# Tuning a nanobody against an archaeal STAS/SEC14 domain protein

The target is a STAS/SEC14 domain-containing protein from an archaeon.

Target sequence: MKWVMHSNKKILYQDYTNLNGDKIAELIPIFTYLKLQYKEIDRLQLLNFTNSYGTKPALNALSEAARVTKHLYTKTAVLGMTGVKKILLNMLNRITSIGAKAFATEEKAKNWLIS

Starting nanobody, numbered sequentially rather than by an antibody scheme: QVQLVESGGGLVQAGDSLRLSCAASGRTSSIKVMAWFRQAPGKEREFVAAIQMKTGTTYYADSVRGRFTISKDNAKNTVNLRMNSLKSEDTAIYYCAAMVYPSGSSGFSFDGEGYWGQGTQVTVSS

Folding the sequences together gives this model.
Amino acid sequence: MKWVMHSNKKILYQDYTNLNGDKIAELIPIFTYLKLQYKEIDRLQLLNFTNSYGTKPALNALSEAARVTKHLYTKTAVLGMTGVKKILLNMLNRITSIGAKAFATEEKAKNWLIS
Amino acid sequence: QVQLVESGGGLVQAGDSLRLSCAASGRTSSIKVMAWFRQAPGKEREFVAAIQMKTGTTYYADSVRGRFTISKDNAKNTVNLRMNSLKSEDTAIYYCAAMVYPSGSSGFSFDGEGYWGQGTQVTVSS
Repeated sequence: MKWVMHSNKKILYQDYTNLNGDKIAELIPIFTYLKLQYKEIDRLQLLNFTNSYGTKPALNALSEAARVTKHLYTKTAVLGMTGVKKILLNMLNRITSIGAKAFATEEKAKNWLIS
Repeated sequence: QVQLVESGGGLVQAGDSLRLSCAASGRTSSIKVMAWFRQAPGKEREFVAAIQMKTGTTYYADSVRGRFTISKDNAKNTVNLRMNSLKSEDTAIYYCAAMVYPSGSSGFSFDGEGYWGQGTQVTVSS
């Protein structure tokens, strides 16, 4: 998890690429802990799920993390939302009201985040 | 209440190895994540490594990945940081930290100062 710059704005990039949902669920507590340590407000975040698999533990962990941290972010973009992951994204948005938006490319996601 | 005590800091030369330990006491069963942070003179505290206590899942800062290894010993309620191939840039006070949160869906029980150890100095001379 790292801060990246796009047109002089900071985006918190979270790499979940090439992971099964159980591994995603194991990383979420660590990433949530780190997010709570940062001092920035009105943050932008980009989550990359390319070639990853959704599971119920991953959805549950993401839902808990969103409830705890959503007040820190103004926009959330996601990558790699194909197939059943789109259904899980819709469920996450309904449960948490985070309003995460899916994009096909990293560049389009970053351009939307800073707009 | 959780108390954290670091040990194992010292003065070493570049390329050397060093092992830090963090002993946890008190209500240790509620700890979900233990982590190492470091603070160099004149810089902000930065993340080094973390471990999820239930699963042993680890995560590392890019600057230490491949050189540092975090591990846990559940029988002793300790977390270790083995630091290999040390560089002068690794010179800092190293802090052990713990994240505690209640079970259920209501979120994480973490305050802004968290549970932190006193720090242990690591100095890497060239």

All structures and binding effects described here are computed predictions, and none has been measured.

## 1. Y59I and M99F

The starting nanobody is the first reference. Its Y59, in CDR2, hydrogen-bonds to the backbone of target M1 and rests against target M1, I30, F31 and L34. Its M99, in CDR3, touches target Y33.

The design is predicted to bind worse and is dropped. It has no reliable bound arrangement, so its contacts are unknown. Losing tyrosine's ring and hydroxyl may be costly, but either mutation could be responsible.

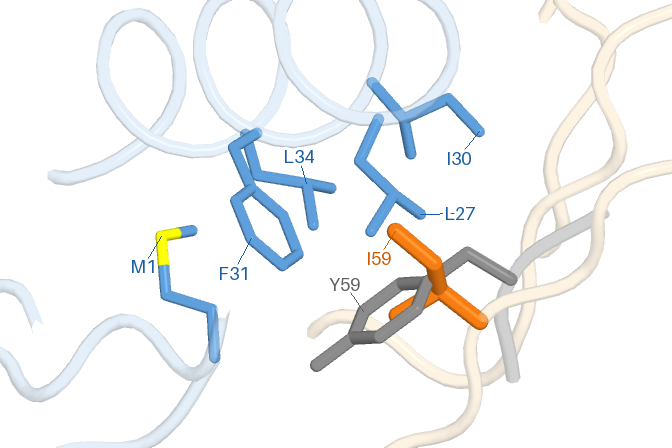
Y59I, with the old side chain in gray, the new one in orange, and target M1, L27, I30, F31 and L34 in blue. Each close-up shows one of several predicted models, with close polar atoms joined by dashes; the text counts only contacts that most of the models share.

## 2. A50L and S105H

Binder A50, in CDR2, sits against target I30, while binder S105, in CDR3, has no lasting contact with the target.

The modelled interaction gets much weaker, and the binder cannot be placed with confidence. Where alanine already reaches the target, leucine may simply not fit, although an effect of S105H cannot be excluded.

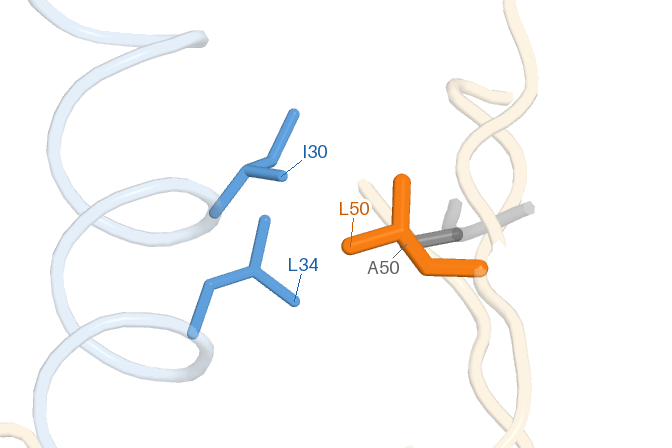
A50L beside target I30 and L34.

## 3. M99L

This design changes only binder M99, the neighbor of target Y33, to a hydrophobic residue of similar size.

It is a much poorer predicted binder, with no dependable pose to inspect. Shape is a plausible cause: methionine is slender and flexible, whereas leucine is shorter and branched. Matching hydrophobicity does not guarantee a matching fit.

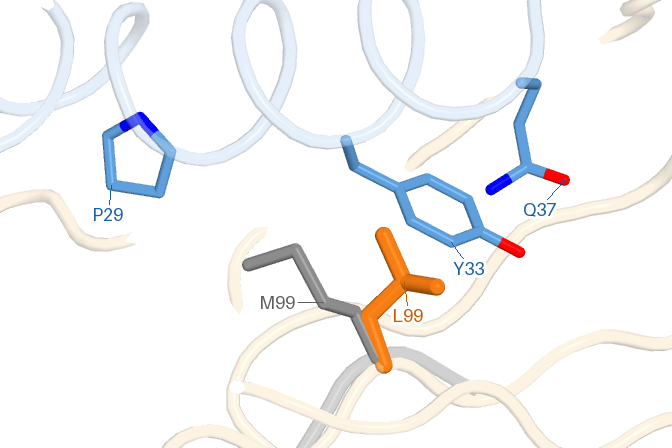
M99L overlaid on the reference pose, with target P29, Y33 and Q37.

## 4. Y59L and S105K

Leucine replaces binder Y59, which bonds to target M1 and covers target I30, F31 and L34. Lysine replaces binder S105, which has no steady partner.

The design is predicted to bind worse, and its placement is uncertain. As in design 1, an aliphatic side chain may be a poor substitute for tyrosine, but a second mutation again clouds the reading.

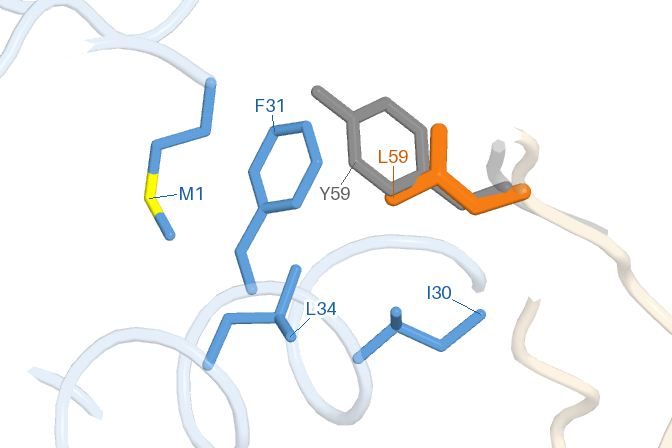
Y59L among target M1, I30, F31 and L34.

## 5. Q52H

Binder Q52, in CDR2, only grazes target E26, P29 and I30. Histidine puts a ring in its place.

The modelled interaction gets weaker. H52 leans on target E26 and the binder shifts, bringing its T57 against target K23 and its Y101 against target P29. These gains do not explain the result; perhaps the rigid ring forces a less favorable overall fit.

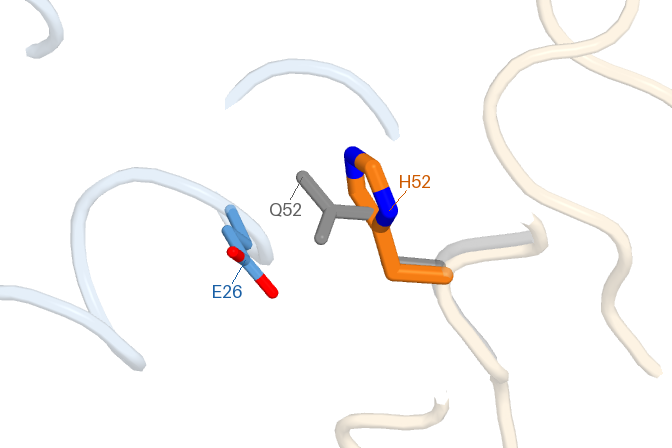
Q52H near target E26, with the old binder overlaid on the new pose.

## 6. G112P

Binder G112, in CDR3, lightly brushes target Q37. Proline swaps the most flexible backbone for the most restricted.

This design is a poorer predicted binder and yields no trustworthy pose. There is little direct contact to lose, so the likelier cause is that proline disturbs the loop's conformation.

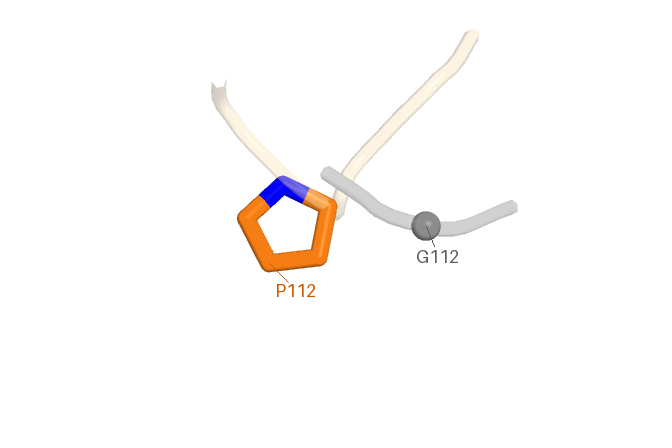
G112P overlaid on the reference pose, with no target residue near enough to draw.

## 7. Q52N

Binder Q52, in marginal contact with target E26, P29 and I30, now becomes asparagine, which keeps the amide on a chain one carbon shorter.

The design is predicted to bind better and becomes the reference. N52 forms a hydrogen bond to the backbone of target E26. The shorter side chain probably positions its amide well, with less flexibility to give up on binding.

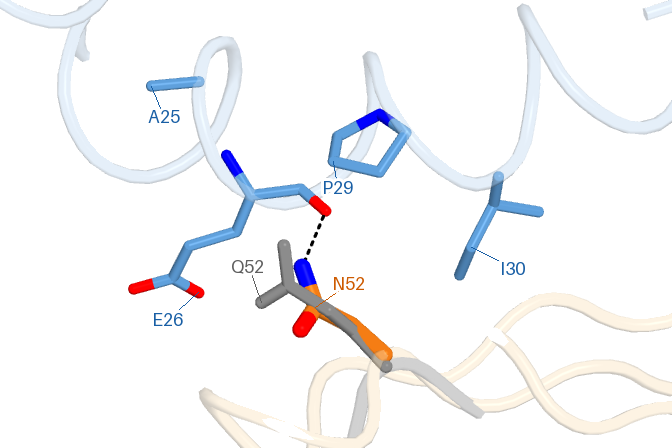
Q52N beside target A25, E26, P29 and I30.

## 8. Y59H

In the new reference, binder Y59 still bonds to the backbone of target M1 and lies against target I30, F31 and L34. Histidine offers a smaller polar ring.

Predicted binding is about the same, and the reference stays. The pose changes, however: H59 touches target K23, E26 and L27 and hydrogen-bonds to E26. Binder E44 meets target W3 and forms a salt bridge with target K10. Binder F37 moves from target Y33 to L34, while binder V33 loses target P29 and Y33. Gains and losses appear to cancel.

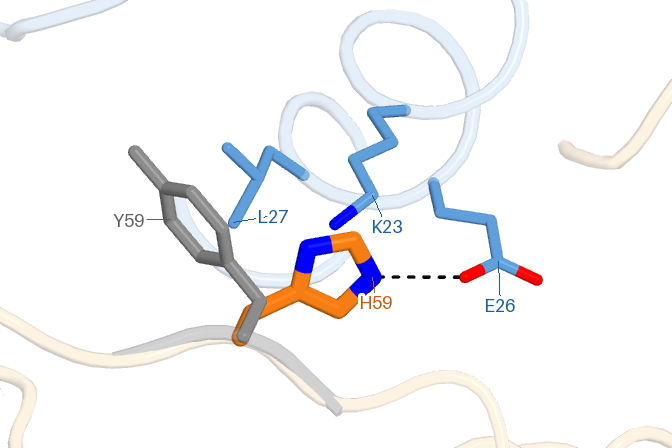
Y59H with target K23, E26 and L27, the old binder overlaid on the new pose.

## 9. Y59R

Arginine, long and positively charged, replaces binder Y59 next to target M1, I30, F31 and L34.

The modelled interaction gets far weaker, and no convincing pose emerges. Here the effect belongs to position 59 alone. A charged group probably pays heavily to shed its water against this largely hydrophobic patch.

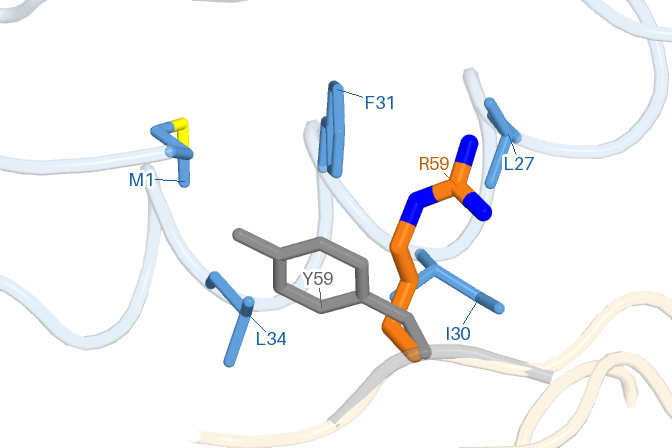
Y59R overlaid on the reference pose, with target M1, L27, I30, F31 and L34.

## 10. T58V

Binder T58, in CDR2, makes only glancing contact with target L27 and I30. Valine keeps its shape but replaces the hydroxyl with a methyl group.

The design is an equally good predicted binder, or nearly so, and T58 stays. V58 skims the same residues, which suggests that extra hydrophobicity offers little without close contact.

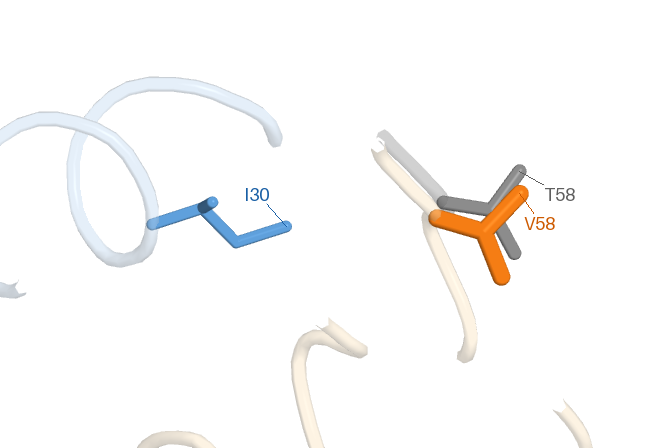
T58V near target I30.

## 11. F108A

In the reference, binder F108 in CDR3 rests against target E64. Alanine removes its ring.

The modelled interaction is essentially unchanged, and the mutation is not kept. A108 has no persistent target contact, so the ring seems to contribute little. A visible contact is not necessarily an important one.

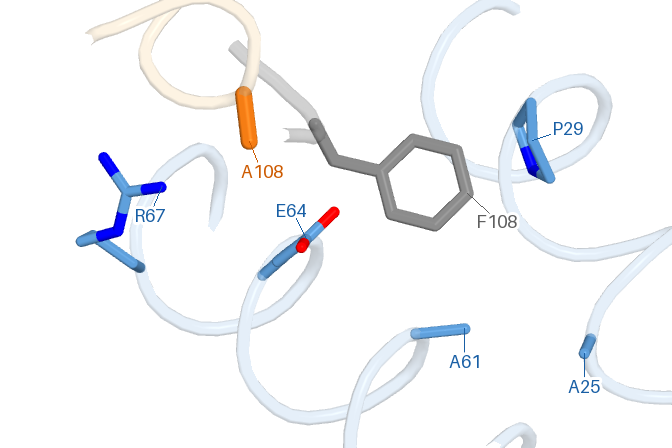
F108A with target A25, P29, A61, E64 and R67.

## 12. F108Y

This design adds a hydroxyl to binder F108, the ring beside target E64.

It is predicted to bind about as well as the reference, which stands. Y108 touches target H71 instead. Changing partners at no apparent cost suggests a loosely held side chain.

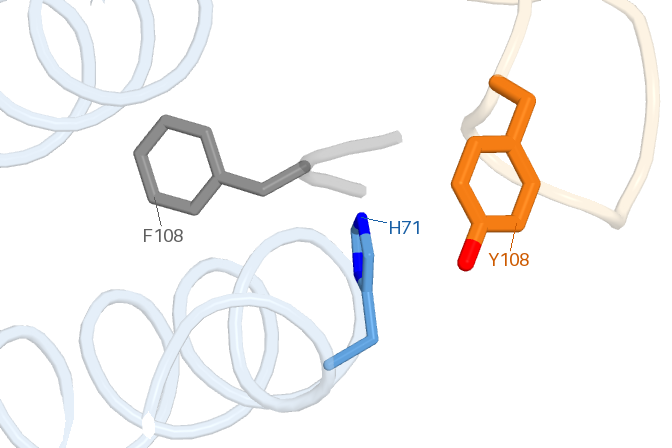
F108Y and target H71, with the old binder overlaid on the new pose.

## 13. A50L and F108Q

Binder A50, against target I30, grows to leucine, while binder F108, against target E64, becomes polar glutamine.

The design is a far poorer predicted binder, without a reliable pose. Position 108 has tolerated other changes, and both designs containing A50L fare badly. Crowding at position 50 is therefore the likelier cause, although neither design isolates it.

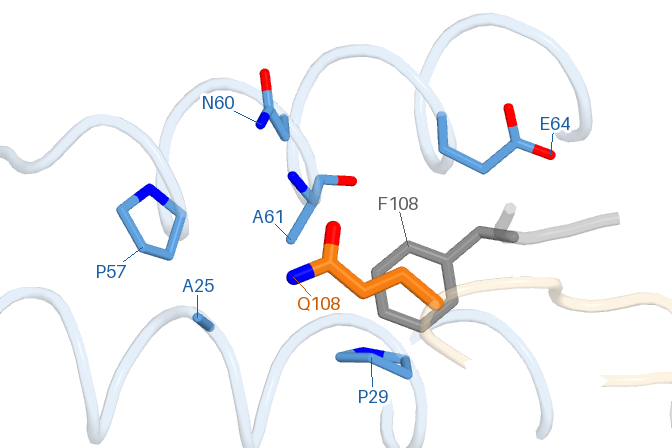
F108Q with target A25, P29, P57, N60, A61 and E64.

## 14. Y59K and F108V

Lysine replaces binder Y59, the partner of target M1, I30, F31 and L34. Valine replaces binder F108 beside target E64.

The design is predicted to bind much worse, and its contacts cannot be assigned. The resemblance to Y59R points to positive charge on the hydrophobic patch, though F108V may also contribute.

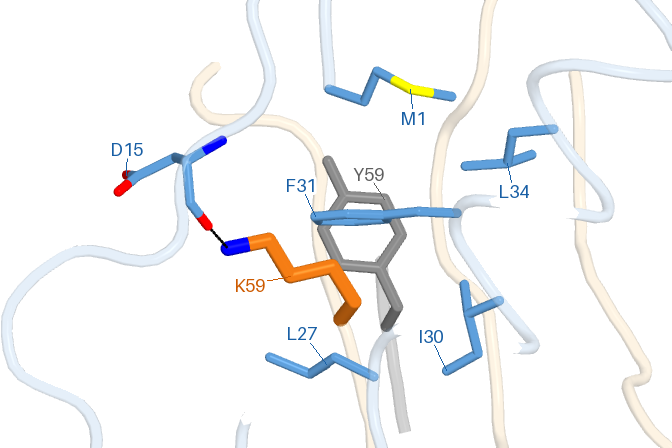
Y59K with target M1, D15, L27, I30, F31 and L34.

## 15. I51V and F108Y

Binder I51, in CDR2, scarcely reaches target I30, and valine shortens it by one carbon. Binder F108, beside target E64, again becomes tyrosine.

The modelled interaction holds roughly steady, and neither mutation is carried forward. V51 still just brushes target I30, while Y108 now lies against target L36 and V68. These partners differ from those in design 12, again suggesting that position 108 has no fixed seat.

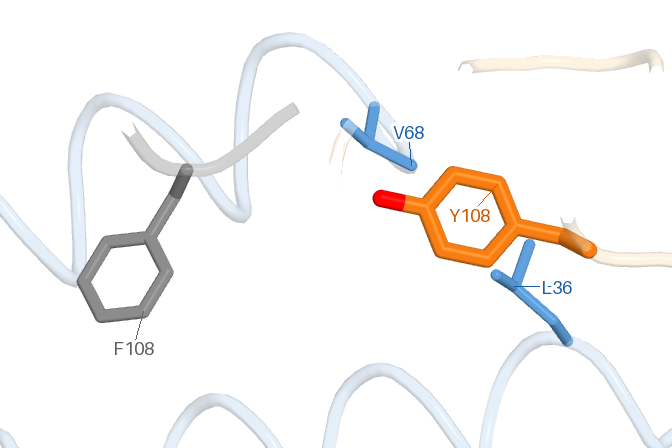
F108Y with target L36 and V68, the old binder overlaid on the new pose.

## 16. M99W and F110Y

Both mutations lie in CDR3. In the reference, binder M99 touches target Y33 and binder F110 touches target L36.

The design is a better predicted binder and becomes the reference. W99 keeps the contact with target Y33 and extends across target P29, T32 and L36, while Y110 settles against target V68. Tryptophan's broad, flat ring plausibly covers this helical face in a way that leucine in design 3 could not. Neither mutation is tested alone, so the gain belongs to the pair.

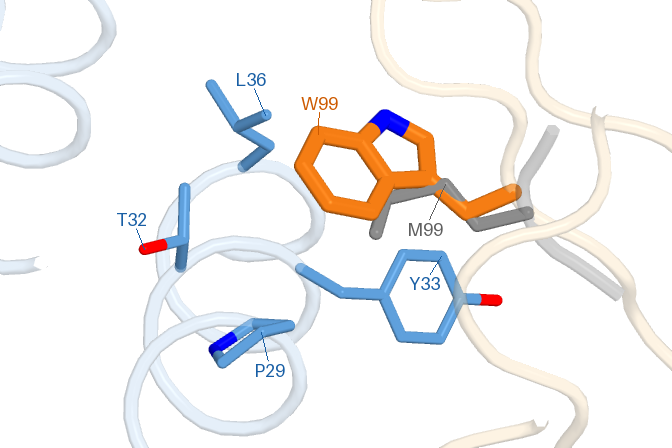
M99W with target P29, T32, Y33 and L36.

## 17. Y59G and Y110I

Glycine removes the side chain of binder Y59, which bonds to target M1 and covers target I30, F31 and L34. Isoleucine replaces binder Y110 next to target V68.

The modelled interaction gets much weaker, leaving no credible pose. Stripping position 59 fits its earlier sensitivity, but losing the ring at 110 may matter too.

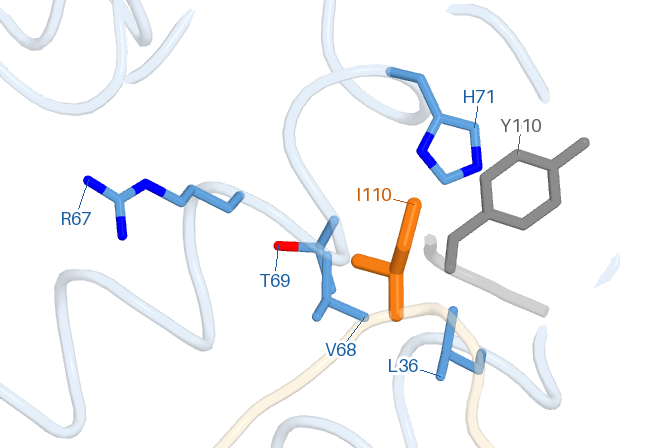
Y110I overlaid on the reference pose, with target L36, R67, V68, T69 and H71.

## 18. T55S

Binder T55, in CDR2, sits against target E26. Serine keeps its hydroxyl and drops its methyl group.

The design is predicted to bind about equally well, so the reference stays. S55 maintains the contact with target E26, suggesting that the methyl is dispensable.

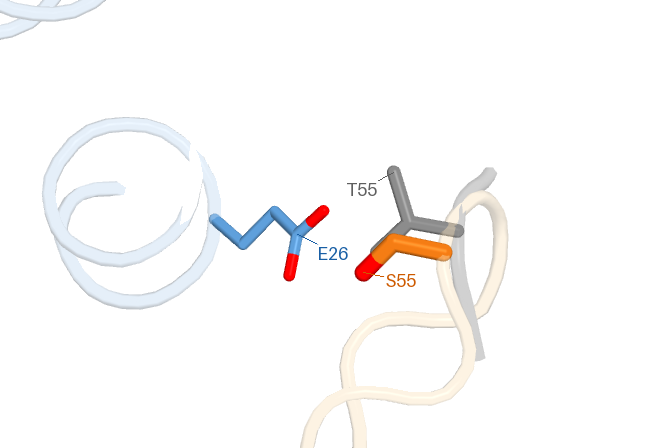
T55S beside target E26.

## What this target wants from a binder

The best overall is design 16, carrying Q52N, M99W and F110Y. It is predicted to bind far better than the starting nanobody, with moderate confidence in its modelled interface.

Final sequence: QVQLVESGGGLVQAGDSLRLSCAASGRTSSIKVMAWFRQAPGKEREFVAAINMKTGTTYYADSVRGRFTISKDNAKNTVNLRMNSLKSEDTAIYYCAAWVYPSGSSGFSYDGEGYWGQGTQVTVSS

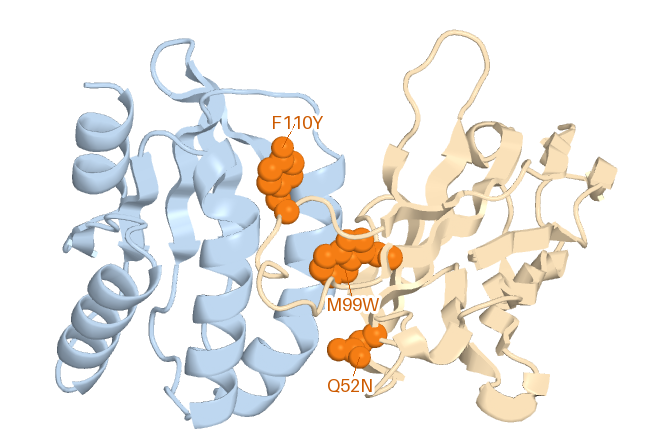
The final complex, with the target in pale blue, the binder in pale orange, and the side chains changed by Q52N, M99W and F110Y as orange spheres.

The predictions favor hydrophobic coverage of the target's helical surface from P29 to L36. Binder V33 and A50 meet target I30, while framework residues F37 and F47 meet target Y33 and L34, respectively. Binder Y59 combines aromatic packing with a hydrogen bond to the target backbone; of the replacements tried, only histidine, another polar ring, keeps pace, and it does so in a shifted pose. In CDR3, the favored pair is a broad W99 across the helix and Y110 against target V68.

Around target E26, the predictions favor short polar side chains: binder N52 bonds to its backbone, T57 also hydrogen-bonds to it, and position 55 accepts threonine or serine. Binder positions 51 and 58 tolerate valine, and 108 tolerates alanine or tyrosine, all without gain.

The predictions argue against arginine at binder position 59, leucine at 99, histidine at 52 and proline at 112. Leucine at 50 and lysine, glycine or aliphatic residues at 59 also look unfavorable, though that evidence comes only from paired mutations.